# Fitting a minibinder to a charged helix on an HMA domain

The site on this HMA domain-containing protein from Petrotogaceae posed a problem of mixed chemistry. One helix presented a methionine and a phenylalanine among lysines, a glutamate, asparagines and a histidine. A binder had to cover the greasy patches while leaving their polar neighbors either a partner or access to water.

Target sequence: MKYIFDVPDMSCNHCKMNIEKQLKFSGSVSNFKVNLENKTVEVETNESPEKIQNLLEEIGYPPKLLSQE

Starting minibinder, 92 residues: GLLLISKEEAIELFKIVMKYAAKYGGYEYIDDKEELESMSIEELLEFSEFYLEDTLEKVSKSNDPEAKEAKDEVEYLLNIVKELLEEVRKQQ

Folding the sequences together gives this model.
Amino acid sequence: MKYIFDVPDMSCNHCKMNIEKQLKFSGSVSNFKVNLENKTVEVETNESPEKIQNLLEEIGYPPKLLSQE
Amino acid sequence: GLLLISKEEAIELFKIVMKYAAKYGGYEYIDDKEELESMSIEELLEFSEFYLEDTLEKVSKSNDPEAKEAKDEVEYLLNIVKELLEEVRKQQ
């Protein structure tokens, strides 16, 4: 399943880098793409979108689900 | 104490790491000087370690001849970053 999240508090490269590190170390996603200009996070995962939301909330970047495929 | 790397050297090392992470790891290259200067040496090295570990994983699984050549370079850089991190953490 592929999910796209809006992450409005991702304001700089430092934020982006922290998000990338959190997603990788969680072991919960098979692939991800973080876009700072658009403030979006794409993830490919077998987990629920709520699991991914919780991961990002833990580090201070509450997401909003935009789409799923 | 015994600081093996300056902030400027840690930033340059990070930029080298991001060239490999961008080319082989699927990441975007980052070179915003003001943001990088705002990070501590330890933080820059921790991000460098993360990007190198993930990139090493990807080049190790690739059949691309260029990626196979890059594997040795990425592994060498990762070892350097791990040693620098160990030294920086000892000084705290």
């Amino acid at each position: 399943m592929k999910y796209i999240f809006d992450v409005p508090d991702m304001s700089c490269n430092h934020c982006k880098m922290n998000i990338e590190k959190q997603l990788k170390f969680s072991g919960s996603v098979s692939n991800f793409k973080v876009n700072l200009e658009n403030k979006t996070v794409e993830v490919e995962t077998n987990e629920s979108p709520e699991k991914i939301q919780n991961l990002l909330e833990e580090i201070g970047y509450p997401p909003k689900l935009l789409s799923q495929e | 104490g015994l600081l093996l790397i300056s902030k400027e050297e840690a930033i340059e090392l990070f930029k080298i790491v991001m060239k490999y992470a961008a080319k082989y790891g699927g990441y975007e290259y980052i070179d915003d000087k003001e943001e990088l200067e705002s990070m501590s040496i330890e933080e820059l090295l921790e991000f460098s370690e993360f990007y190198l570990e993930d990139t090493l994983e990807k080049v190790s699984k690739s059949n691309d001849p260029e990626a196979k050549e890059a594997k040795d370079e990425v592994e060498y850089l990762l070892n350097i970053v791990k040693e620098l991190l160990e030294e920086v953490r000892k000084q705290q």

All structures and binding outcomes here were predicted by computer, and none was measured.

In the starting model, binder F14, I30, M39, F47 and Y51 surrounded target M17, while binder F50 lay farther along the target helix. Acidic binder residues lined the edges, meeting target N13, H14, K16 and K24. Each mutant was made from the best design so far, called the parent, and compared with it. Edits always refer to the binder.

## Helix 4 and the central contacts

K68R+K71I left predicted binding about where it was, and the starting design remained the parent. Both positions lay in binder helix 4, and neither held a steady contact with the target before or after. Even trading a charged lysine for a hydrophobic isoleucine seemed to matter little there.

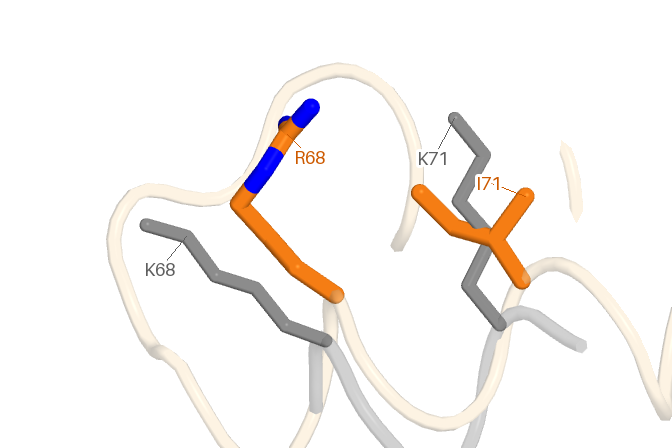
K68R+K71I, with old side chains in gray and new ones in orange; target residues, blue in the close-ups, are too distant to appear here. Dashes in these pictures mark polar contacts in a single prediction; the text follows the consensus of the predictions, so the two can differ.

E46H+F50M came out far behind in the prediction and was dropped. In binder helix 3, E46 had only grazed target K21, whereas F50 had rested against target E20, K21, K24 and F25. A flat ring can cover both another aromatic and the carbon stems of charged side chains, which flexible methionine may do less well. The mutant could not be placed reliably on the target, so its contacts were unknown.

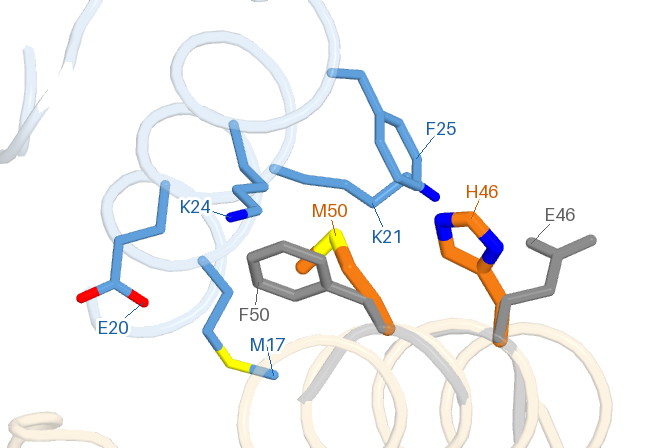
E46H+F50M laid onto the parent's pose, beside target M17, E20, K21, K24 and F25.

M39V+Y51R was predicted to impair binding severely and was not kept. Binder loop residue M39 had touched target H14 and M17, while Y51 in helix 3 had covered target M17 and hydrogen-bonded to target E20. The mutant gave no trustworthy complex. Arginine can pair with glutamate, but it may have been a poor substitute for a ring beside methionine, and valine had less reach than the side chain it replaced.

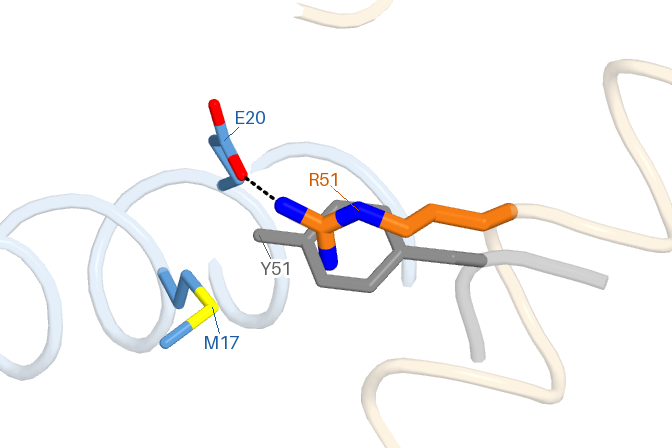
Y51R with target M17 and E20.

F14Y+E35Q+F47Y+F50Y fell far behind in the prediction, leaving the parent in place. Binder F14 in helix 1 had touched target M17, and binder F47 had lain across target H14, M17, N18 and K21, next to the patch under binder F50. From helix 2, binder E35 had hydrogen-bonded to the backbone of target N13 and H14. The added hydroxyls may have been costly to bury, and neutral glutamine may have been a weaker acceptor, but the mutant's placement was too uncertain to tell.

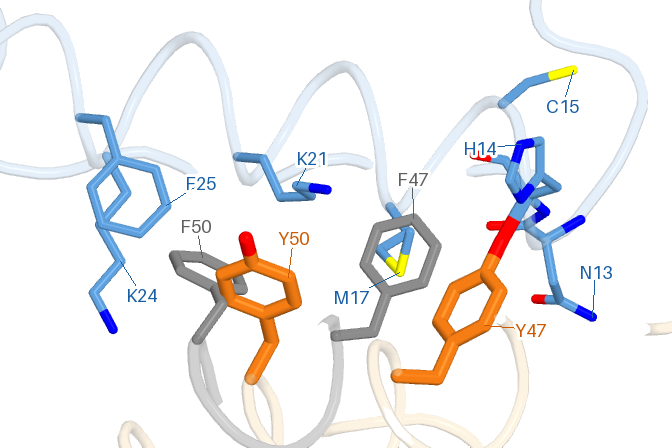
F47Y and F50Y among target N13, H14, C15, M17, K21, K24 and F25.

## The loop facing target K16

Y27K+E28D was expected to hurt badly and was discarded. The partners of this binder loop stayed the same: K27 lay against target E20 and F32 as Y27 had, and D28 kept the salt bridge to target K16. The contacts therefore did not explain the loss, although a slender lysine might have covered that surface less well than a ring.

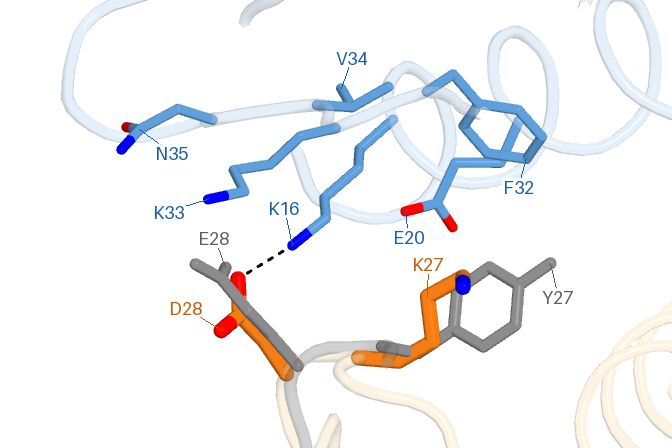
Y27K+E28D near target K16, E20, F32 and K33.

With F14Q+E28Y, the design came out far behind in the prediction, and neither edit was retained. Glutamine put a polar amide where binder F14 had met target M17, and tyrosine removed the charge that had paired with target K16. Either change could have been responsible, and no dependable binding geometry emerged.

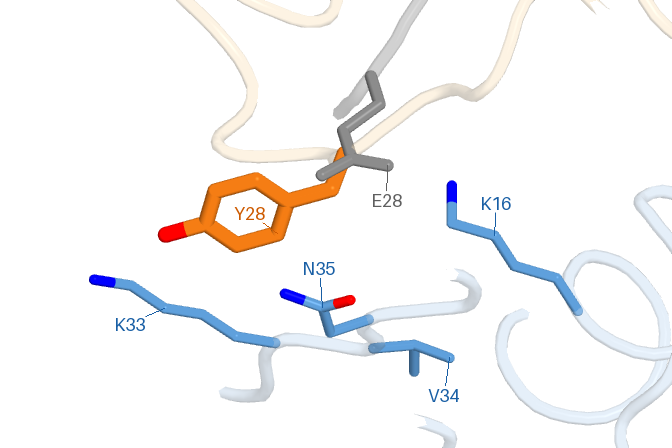
E28Y beside target K16, K33, V34 and N35.

G26F+D54L was predicted to impair binding greatly, so the parent stood. In binder helix 3, L54 still touched target K24 but could not form the salt bridge that D54 had made. Binder loop position 26 had no steady target partner in either design, yet glycine allows backbone turns that phenylalanine disfavors. Lost charge pairing and a strained loop were both plausible causes.

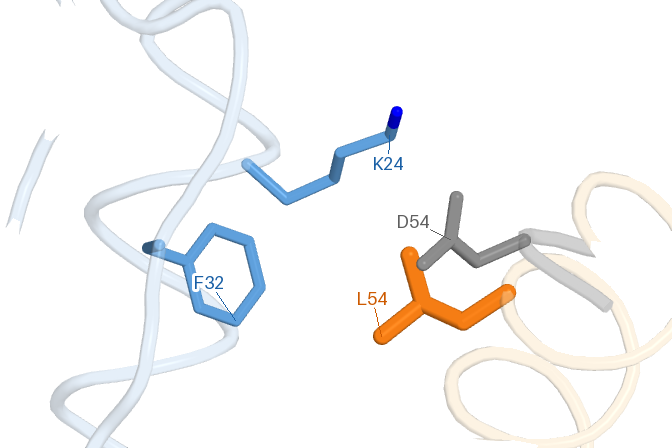
D54L with target K24 and F32.

G1N+E28D came out ahead in the prediction and became the parent. The binder's first residue stayed out of the interface. Binder D28 kept the salt bridge to target K16, packed against that lysine, and also paired with target K33. The shorter acid apparently sat well between the lysines, making E28D the likelier contributor, though it was not tested alone. This also pointed to Y27K as the probable liability in Y27K+E28D.

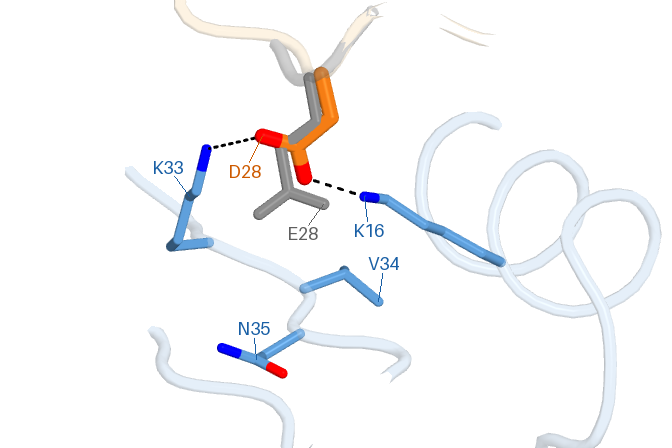
E28D beside target K16, K33, V34 and N35.

## Around target H14 and M17

E8K+Y24F+K33E+M39I was predicted to improve binding, and all four edits were carried forward. Binder positions 8 and 24 in helix 1 and 33 in helix 2 had no lasting target contacts before or after. Binder I39 still met target H14 but no longer reached M17, and binder E35 lost its hydrogen bond to the target H14 backbone. These losses did not account for the gain, which might have come from changes in the binder's own packing or charge distribution.

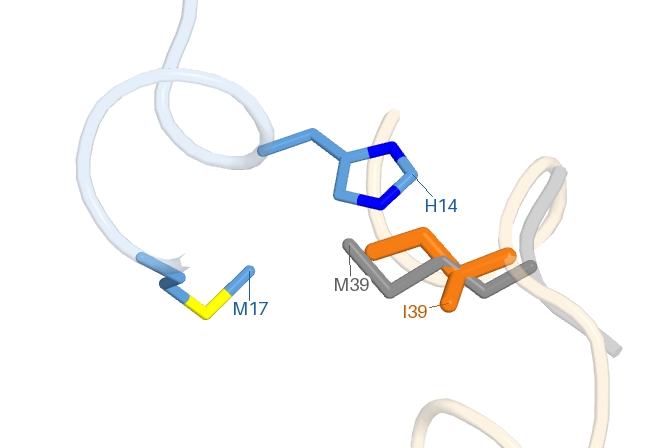
M39I with target H14 and M17.

I39M+Y51W landed far behind the new parent in the prediction and was set aside. Binder M39 regained target M17, and binder E35 recovered its bond to the target H14 backbone. Binder W51 still covered target M17 but made no hydrogen bond to target E20. Elsewhere, target K33 lost its salt bridge with binder D28 and a hydrogen bond to the binder G26 backbone, and binder E43 stopped packing against target H14. Since earlier parents had carried methionine at position 39, the bulky tryptophan was the stronger suspect, perhaps shifting the binder on the site.

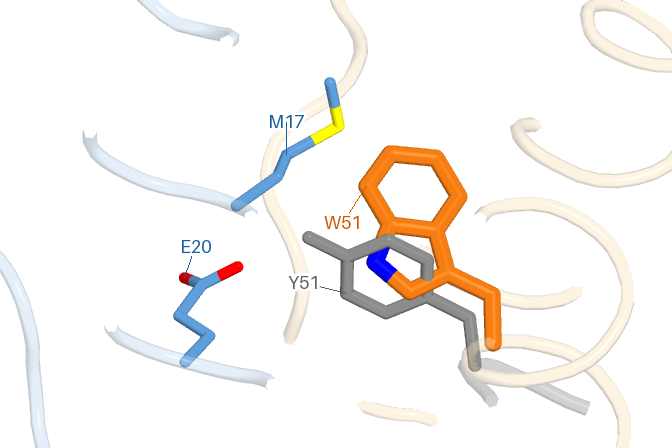
Y51W with target M17 and E20.

## The rim and the positions behind it

K71I+Q91N made no appreciable difference to predicted binding and was not adopted. Old and new side chains alike, all in binder helix 4, lacked steady contact with the target. Together with K68R+K71I, this suggested that these positions had little influence on the interface.

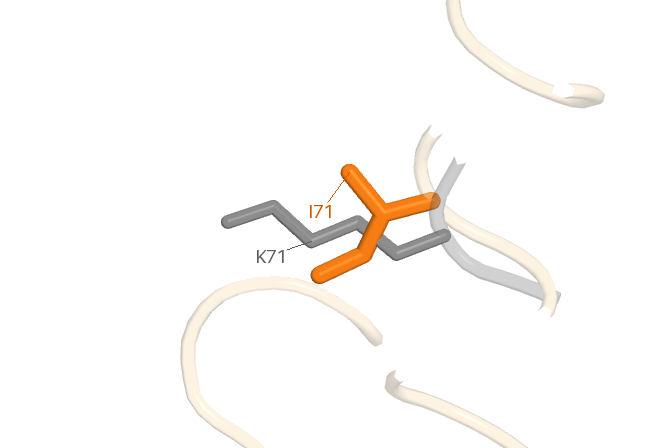
K71I, with no target residue near enough to draw.

E43D+D54A was expected to hurt considerably and was dropped. In binder helix 3, E43 had lain against target H14 and hydrogen-bonded to it, while D54 had packed and paired with target K24. Neither replacement held on to the target. Aspartate kept the charge at position 43 but probably lacked the reach, and alanine at 54 offered neither. Shortening an acid, which had accompanied a predicted gain at binder position 28, did not look like a general recipe.

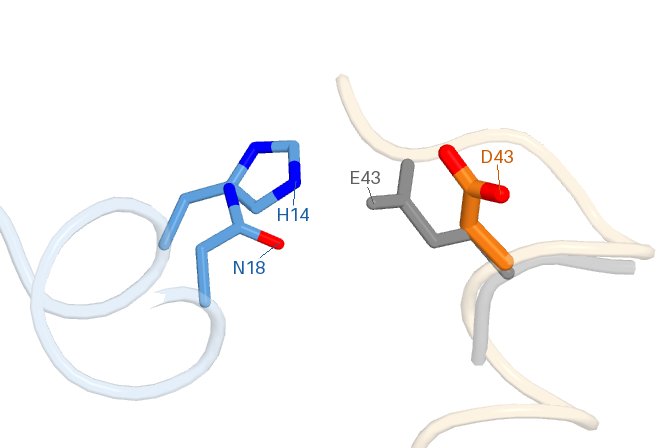
E43D near target H14 and N18.

A22S+S48D+F50M+S60I came out behind in the prediction, and the parent was retained. Binder positions 22 in helix 1 and 48 and 60 in helix 3 stayed off the target. Binder M50 touched target E20, K21, K24 and F25, just as F50 had, so no missing partner explained the result. Both mutants carrying F50M had now lost ground, consistent with a preference for the ring, although the other edits could have disturbed the binder's helices.

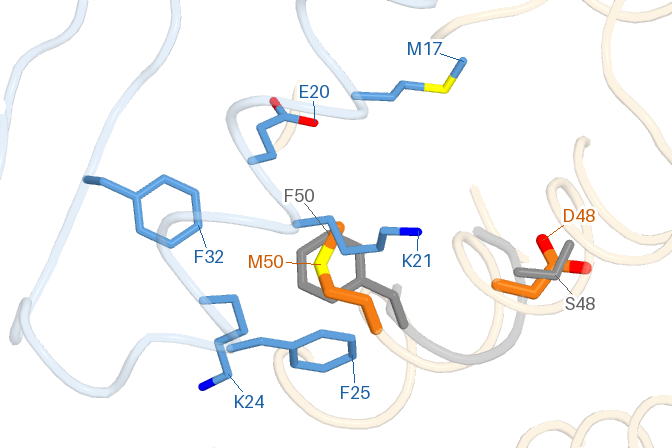
F50M and S48D with target M17, E20, K21, K24, F25 and F32.

S38A+K82R finished level with the parent in the prediction and was not carried forward. These were mild substitutions in binder helices 2 and 4, one keeping a small side chain and the other a positive charge. Neither position engaged the target steadily in either design.

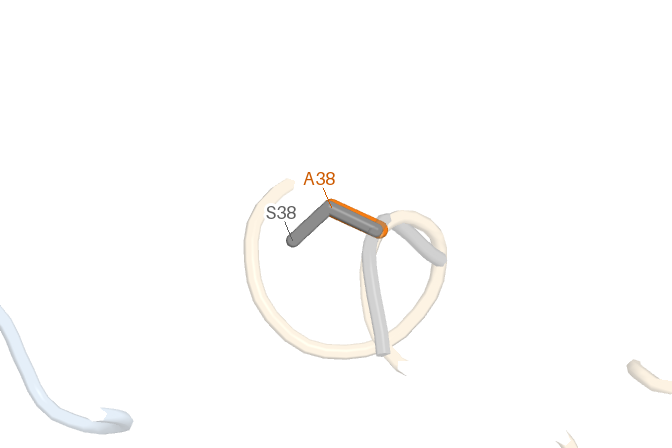
S38A, with no target residue close enough to show.

## Packing along the target helix

F14A+F50L was predicted to impair binding sharply and was discarded. Binder A14 no longer reached target M17. Binder L50 kept target E20 and K24 but let go of K21 and F25. Binder E43 also lost its packing against target H14, and binder E57 its salt bridge to target K24. Both replacements were nonpolar, which suggested that size and shape mattered as well as hydrophobicity, although their separate shares were unknown.

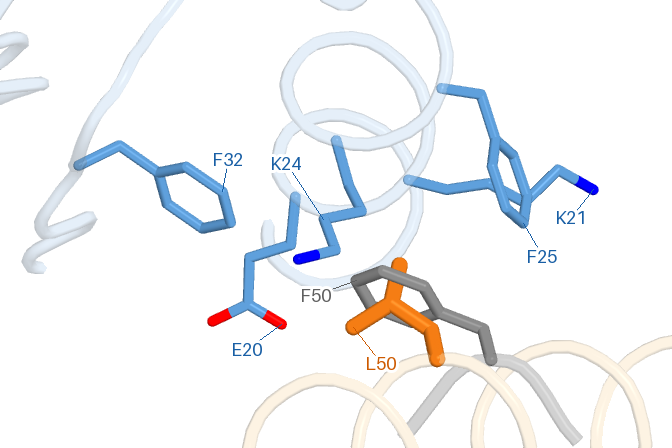
F50L among target E20, K21, K24, F25 and F32.

I30Y+I39L+E46D+Y51F ended far behind in the prediction and was not kept. Binder loop residues Y30 and L39 retained their predecessors' partners, target N13 and M17 for the former and target H14 for the latter. Binder D46 even gained a salt bridge to target K21. However, binder F51 covered target M17 without a hydroxyl to offer target E20, binder E35 stopped packing against target N13, and binder E43 lost its hold on target H14. The new charge pair apparently could not offset these losses, which could not be assigned to any single edit.

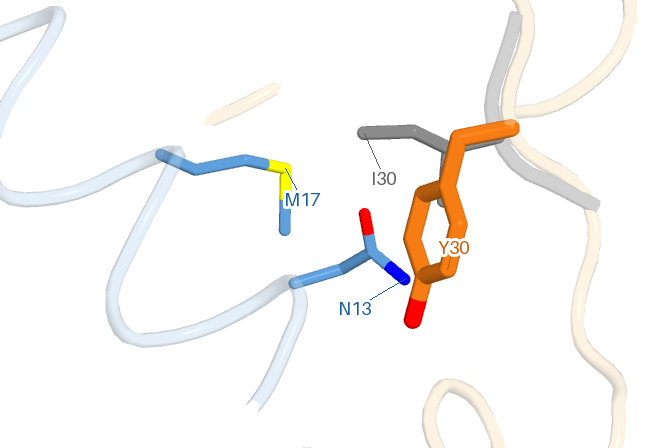
I30Y with target N13 and M17.

## The whole interface

The best design carried G1N+E8K+Y24F+E28D+K33E+M39I. It came out far ahead of the starting design in the prediction, with a confidently modelled interface.

Final sequence: NLLLISKKEAIELFKIVMKYAAKFGGYDYIDDEEELESISIEELLEFSEFYLEDTLEKVSKSNDPEAKEAKDEVEYLLNIVKELLEEVRKQQ

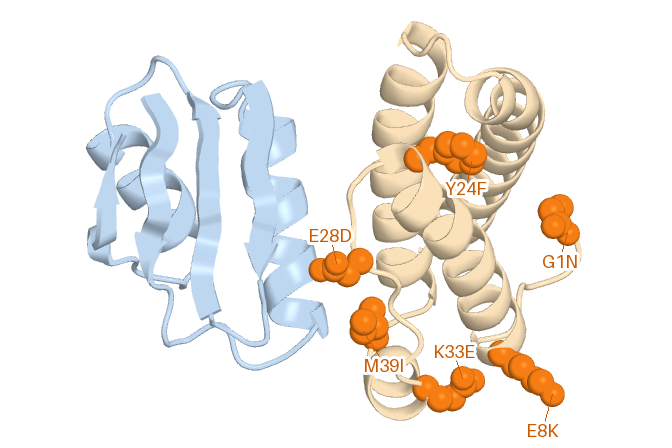
The whole final complex, with the target in pale blue, the binder in pale orange and side chains that differ from the start as orange spheres.

The predictions favored a binder that covered the target helix with aromatic rings: F14 and F47 around target M17, supported by binder I30, and F50 spanning target E20, K21, K24 and F25. At binder position 51 they favored tyrosine, which both covered target M17 and hydrogen-bonded to target E20. Binder Y27 against target F32 and binder I39 against target H14 completed the packing.

Around that center, the predictions favored acids of suitable length: binder D28 between target K16 and K33, binder E35 at target N13, binder E43 at target H14, and binder D54 and E57 at target K24. Binder G26 added a backbone hydrogen bond to target K33.

Because edits always came in groups, preferences at single positions remained inferences. On that footing, the predictions argued against shrinking the central rings or making them more polar, replacing the tyrosines at binder positions 27 and 51, shortening binder E43, and removing the acids that met the target's lysines.